Interviewer: The target is an Hsp20/alpha crystallin family protein from Exilibacterium tricleocarpae, and the binder is a nanobody, numbered sequentially along its chain.

Target: MMAMTTSLSALMKSLLRLDAESHRGVAWQPLADIYRGENEWLLKVELAGVRAEDLQLRPQGRRLLLRGLRRDQLAPCIHISQSMEIAYNRFERVFDFAFDVEAARIETEYRDGMLYIHLRVGDIR

Starting design: QVQLVETGGGLVQPGGSLRLSCAASGFTFSDYDMGWARQVPGKGLEWVSYIQILGLKWYQDSVKGRFTISRDNAKSTVYLQMNSLKPEDTAVYYCATRRDWWDPGSDPDSWGQGTQVTVSS

Predicted structure:
Amino acid sequence: MMAMTTSLSALMKSLLRLDAESHRGVAWQPLADIYRGENEWLLKVELAGVRAEDLQLRPQGRRLLLRGLRRDQLAPCIHISQSMEIAYNRFERVFDFAFDVEAARIETEYRDGMLYIHLRVGDIR
Amino acid sequence: QVQLVETGGGLVQPGGSLRLSCAASGFTFSDYDMGWARQVPGKGLEWVSYIQILGLKWYQDSVKGRFTISRDNAKSTVYLQMNSLKPEDTAVYYCATRRDWWDPGSDPDSWGQGTQVTVSS
């Protein structure tokens, strides 16, 4: 009986399936602080309200691609909007480096709406 | 011919620990996110944890603080360290892989055959 295998595939895709349709529109860019040492970099990215399952970080050559979705949990039509400053829905940010990010040692931590990315260049394997 | 082979399941008393391993082959492991899902008896499948290629981790609330996911790209292996086990953790645990959550055109997801974890006194 293979119904469970089909269910597992459907479950795996469910993490981002509804989010694919919400990827319409202009992506906002998260704020970031960037620190550089001798053979290392620390990125600190502000992602308040972004859930870990809605966040993706990928290396691509000399770039780090940060993508995701910030969901607006406030139910529509509850109140009349007076001031709207917070960006929601799709976000993207690209970090460019002078070295091959895919070969760098990268450590990440996400807590309290802050993404910490530590890159070490001289520890390539 | 993607293969995911789970090991490390078994019978353990409440409060005990187990370490699940999933050996992967047939694909470039370092390009894929890895995760653990579980089938609880009488319930549907649920995600337990996953880890992205750069180490970003997620845990469902019921296991946060007790379970730790990790990966070893050199050994093409993902692990789930399960501490402080409770009877409600009893399930078949499946290892799973996904190339890119954001790219709907990525390679298909794959699953292992599962390993039984039973927590009972």

How does it sit?

Designer: The binder's CDR2 loop lies against the target's strands, with Gln52, Leu54 and Leu56 hydrogen bonding to target backbone. Its Asp33 and Asp100 pair with the target's Arg58 and Arg67, respectively. Its Leu45, Trp47, Trp101 and Trp111 cover a helix bearing the target's Leu8, Leu11, Met12 and Leu15. However believable they sound, all the structures and binding effects here are computed, not measured.

Interviewer: The first trial puts alanine in place of Ile53 and arginine in place of Lys57, in the binder's CDR2. What happens?

Designer: It ranks far worse, with no reliable placement on the target. Ile53 rests against the target's Arg58 and Pro59, while Lys57 only grazes its Ala52. Alanine's lost reach is the likelier cause, though the replacements aren't tested separately.

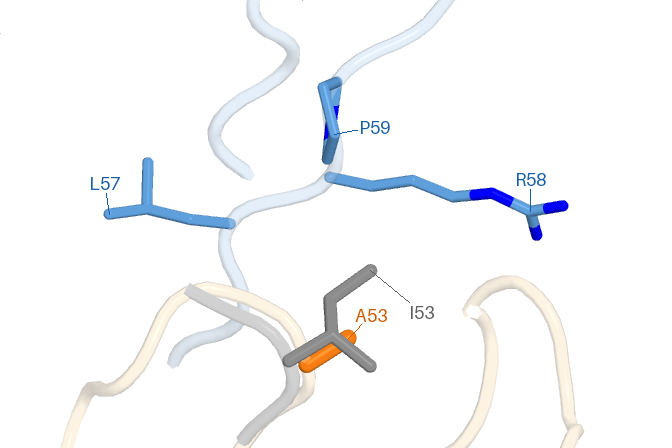
Alanine in place of Ile53 near target Arg58 and Pro59, with the old side chain gray, the new orange and target residues blue. Dashes in these pictures mark polar contacts in a single prediction; only those that persist from model to model count as bonds in the text.

Interviewer: What about isoleucine in place of the binder's Tyr50, in CDR2, and glutamate in place of Asp100, in CDR3?

Designer: The ranking hardly moves, so the start remains the working design. The binder's positions 50 and 101 lose contact with the target's Leu15 and Met12, respectively. Glutamate gives up the hydrogen bond to the target's Gln56 but keeps the Arg67 salt bridge, which may matter more.

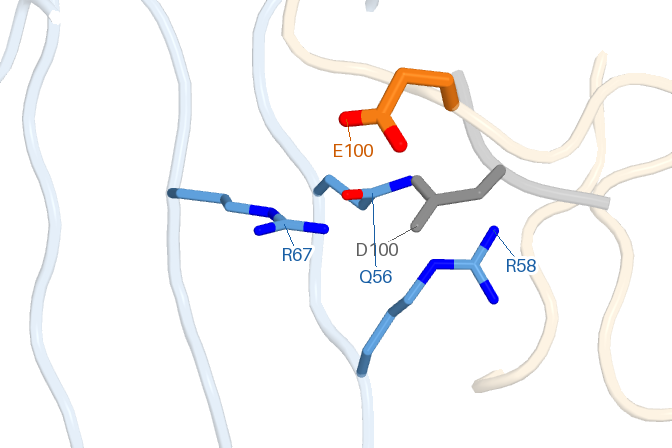
Glutamate in place of Asp100, with target Gln56, Arg58 and Arg67.

Interviewer: And leucine in place of the binder's Asp33, in CDR1, with glycine in place of Leu56?

Designer: Predicted binding is far weaker, and the pose is uncertain. Leucine cannot form Asp33's salt bridge with the target's Arg58. Glycine has no side chain to fill Leu56's niche among the target's Leu55, Leu57, Thr108 and Leu115. Either loss could be responsible.

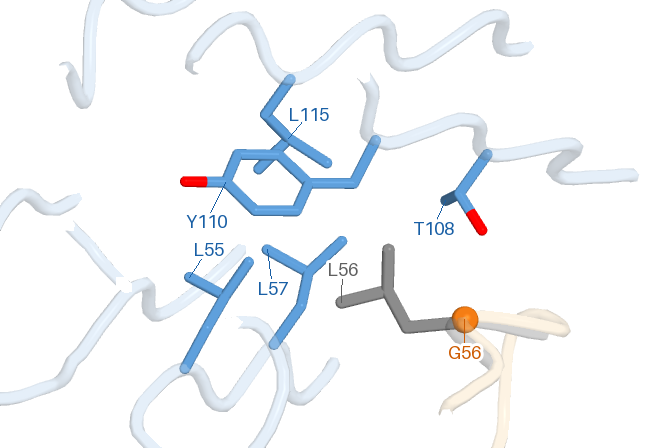
Glycine in place of Leu56, laid onto the earlier pose, with target Leu55, Leu57, Thr108 and Leu115.

Interviewer: How about lysine in place of Tyr50 and tyrosine in place of Gln52, in the binder's CDR2?

Designer: That pair ranks far worse, with no dependable pose. Gln52's amide hydrogen bonds to the backbone of the target's Leu55 and Leu57, which a bulky ring probably cannot reproduce. Lysine may also be unwelcome beside the target's greasy Leu15, which Tyr50 touches.

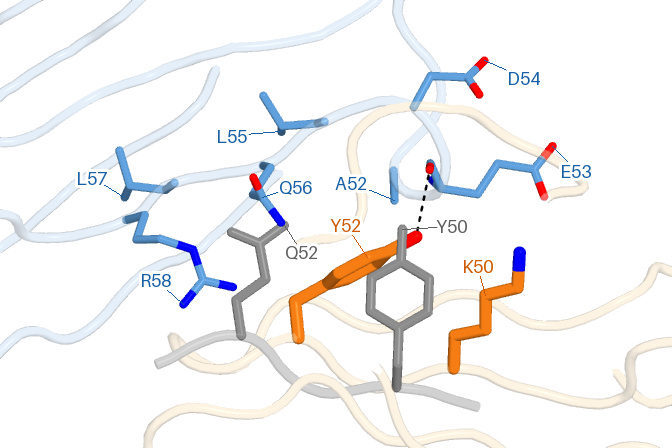
Tyrosine in place of Gln52 and lysine in place of Tyr50, with target residues Ala52 through Arg58.

Interviewer: In the binder's CDR3, what of histidine in place of Asp100 and tyrosine in place of Trp102?

Designer: The variant is predicted to bind far more weakly and finds no clear position. Histidine removes the negative charge facing the target's Arg67, and tyrosine offers less surface than Trp102 lays over the target's Gln56, Arg67 and Gly68. Both may contribute.

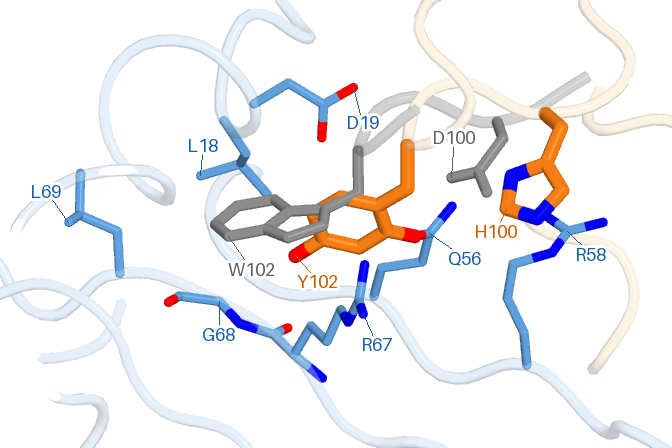
Tyrosine in place of Trp102 and histidine in place of Asp100, with target Gln56, Arg67 and Gly68.

Interviewer: Suppose the binder has leucine in place of Ile53 and phenylalanine in place of Trp101?

Designer: It ranks worse, and its placement is unreliable. Ile53 meets the target's Arg58 and Pro59, and Trp101 its Met12, Leu15 and Leu16. Both replacements stay hydrophobic, so shape or size may matter at one or both sites.

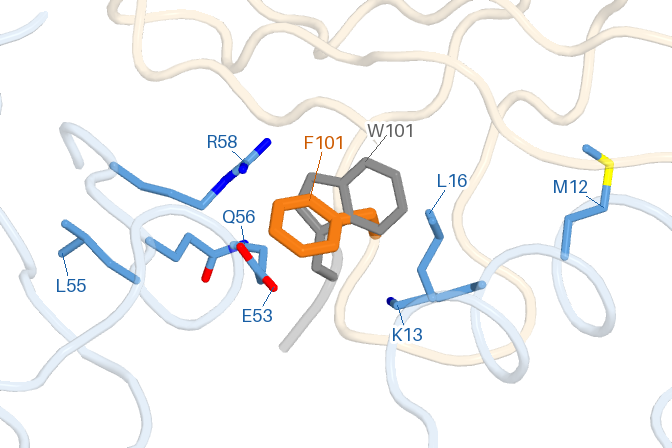
Phenylalanine in place of Trp101, with target Met12, Lys13 and Leu16.

Interviewer: What comes of alanine in place of the binder's Trp58, in CDR2, and glutamate in place of Asp107, in CDR3?

Designer: This ranks far better and becomes the working design. Trp58 leans on and hydrogen bonds to the target's Glu53. Alanine loses that bond but touches both Ala52 and Glu53 in the same target loop. The binder's framework Asp61 gains a salt bridge with the target's Arg51, although binder Lys64 brings a like charge near it. Neither residue at binder position 107 makes steady contact, so I suspect removing bulk lets the framework approach.

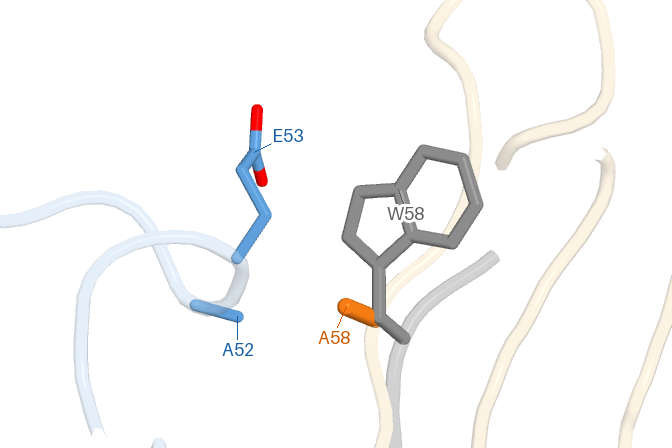
Alanine in place of Trp58, with target Ala52 and Glu53.

Interviewer: From there, phenylalanine in place of the binder's Ala58 and glutamate in place of Ser106, in CDR3?

Designer: Far weaker binding is predicted. Phenylalanine still touches the target's Ala52 and Glu53, but the pose shifts and binder Asp61 loses target Arg51. Binder position 106 stays clear of the target, so the ring plausibly acts as a wedge.

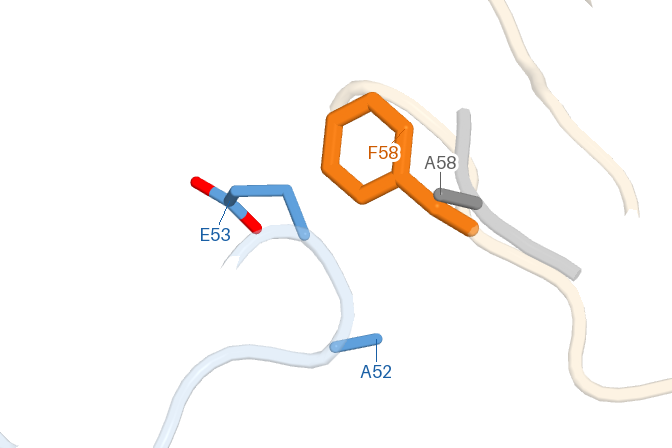
Phenylalanine in place of Ala58, with target Ala52 and Glu53.

Interviewer: What about tyrosine in place of Leu54 and leucine in place of Gly55, in the binder's CDR2?

Designer: They rank far worse, leaving no trustworthy pose. Leu54 nestles among the target's Leu57, Pro59 and Ile106 and bonds through its backbone to Thr108, which Gly55 just brushes. Larger side chains could crowd this patch or strain the turn.

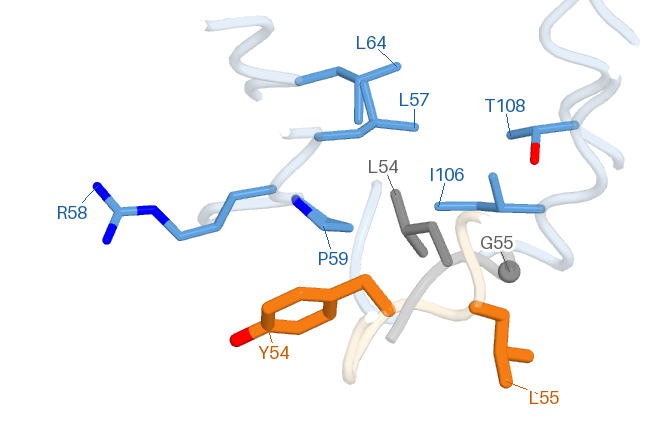
Tyrosine in place of Leu54 and leucine in place of Gly55, with target Leu57, Pro59, Ile106 and Thr108.

Interviewer: And methionine in place of Leu56 with asparagine in place of Tyr59, in the same binder loop?

Designer: The prediction is weaker binding. Methionine keeps the target's Leu55, Thr108 and Leu115 but loses its Leu57, and asparagine drops Tyr59's faint contact with target Glu53. Binder Tyr50 gains target Leu15, but binder Leu54 loses its backbone bond to target Thr108. Branched leucine may fit the niche better.

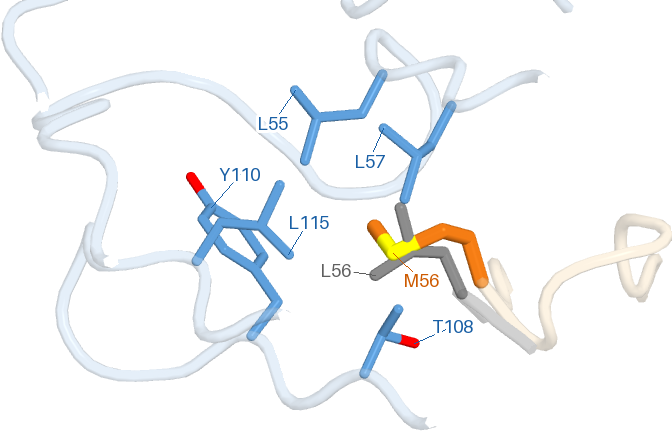
Methionine in place of Leu56, with target Leu55, Leu57, Thr108 and Leu115.

Interviewer: How does the binder fare with tyrosine in place of Gly55 and proline in place of Arg98, in CDR3?

Designer: It ranks worse. Arg98 only skims the target's Ser9, whereas proline sits against its Met12 and Leu16. Tyrosine merely grazes target Ile106 and Thr108. Other contacts appear too, but the binder's Ile53 and Arg99 both let go of target Arg58, which may outweigh the gains.

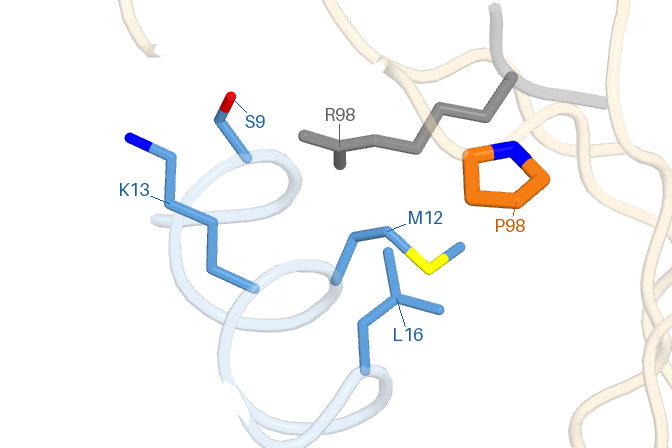
Proline in place of Arg98, with target Ser9, Met12 and Leu16.

Interviewer: Then serine in place of the binder's Ala58, with methionine in place of Tyr59?

Designer: This variant is predicted to bind more weakly. Serine keeps the target's Ala52 and Glu53 and adds a hydrogen bond to the latter. Methionine loses Tyr59's light touch on that glutamate, and binder Gln52 slips off target Gln56. The contacts don't clearly explain the drop.

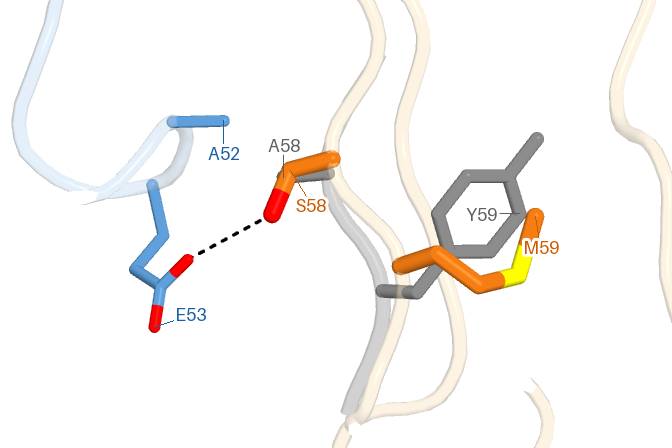
Serine in place of Ala58 and methionine in place of Tyr59, with target Ala52 and Glu53.

Interviewer: What of tryptophan in place of the binder's Ala58 and isoleucine in place of Asp103, in CDR3?

Designer: The design ranks far worse. Tryptophan restores the hydrogen bond to target Glu53, but the pose moves, separating binder Asp61 from target Arg51 and binder Leu56 from target Leu57. Binder position 103 has no steady contact either way, so bulk at 58 is again the suspect.

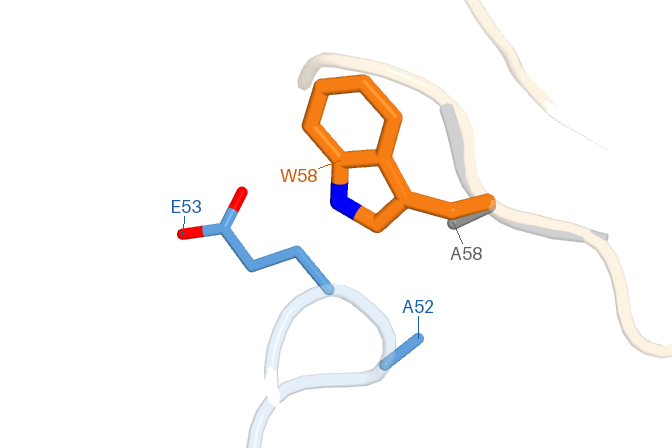
Tryptophan in place of Ala58, with the old binder laid onto the new pose, beside target Ala52 and Glu53.

Interviewer: And valine in place of the binder's Leu56, plus serine in place of Asp100?

Designer: Binding is predicted to weaken. The shorter valine keeps target Leu55 and gains a backbone bond to Thr108, but no longer reaches Leu57 or Leu115. Serine forfeits the salt bridge to target Arg67 and the hydrogen bond to Gln56. Either could account for it.

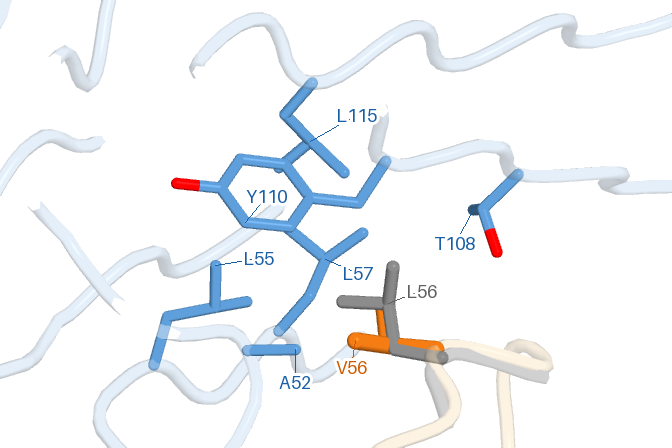
Valine in place of Leu56, with target Leu55, Leu57, Thr108 and Leu115.

Interviewer: What about phenylalanine in place of the binder's Tyr59 and proline in place of Arg99, in CDR3?

Designer: That ranks better and becomes the working design. Arg99 bonds through its backbone to target Arg58. Proline bonds to target Gln56 instead and lies against Met12, Lys13 and Leu16 on the helix. The pose shifts: binder Asp33 also bonds to target Gln56, while binder Asp100 leaves it and Arg67. Phenylalanine, like tyrosine, only brushes target Glu53, so proline's rigid, nonpolar ring is the likelier contributor, though no trial isolates it.

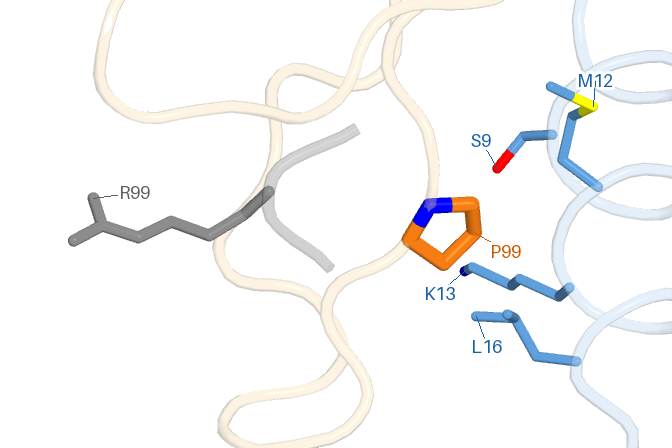
Proline in place of Arg99, with the old binder laid onto the new pose, beside target Met12, Lys13 and Leu16.

Interviewer: Which design is best overall?

Designer: That one, carrying Ala58, Phe59, Pro99 and Glu107. It ranks far better than the start, with a moderately confident predicted interface.

Final design: QVQLVETGGGLVQPGGSLRLSCAASGFTFSDYDMGWARQVPGKGLEWVSYIQILGLKAFQDSVKGRFTISRDNAKSTVYLQMNSLKPEDTAVYYCATRPDWWDPGSEPDSWGQGTQVTVSS

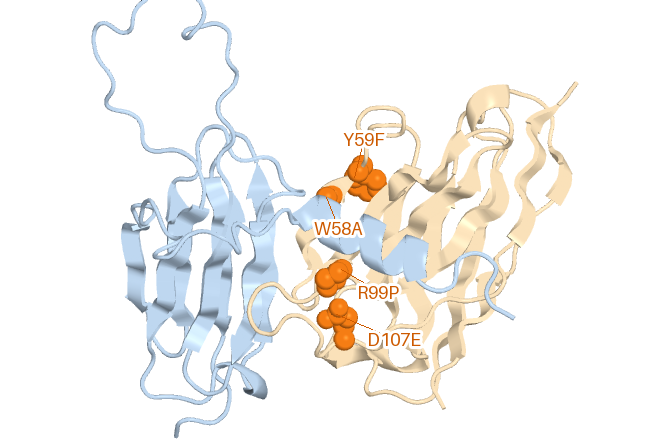
The final complex, with the target pale blue, the binder pale orange and side chains that differ from the start as orange spheres.

Interviewer: So what does this target want from a binder?

Designer: The predictions favor leucines at binder positions 54 and 56 against the target's hydrophobic strand residues, Ile53 beside them, and Gln52 bonding to target backbone. They favor alanine at binder position 58, apparently letting Asp61 reach target Arg51, and perhaps an aromatic at 59.

They also favor acids at binder positions 33 and 100, both finally paired with target Arg58, and tryptophans at 101 and 102 around target Arg67. The binder's Pro99 and hydrophobic framework residues cover the target's helix.

Replacements come in pairs, so individual blame is inferred. Still, the predictions argue against rings at binder position 58, enlarging its Gly55, shortening its Leu56 and neutralizing those acids. An extra hydrogen bond to target Glu53 seems worth less than a close fit.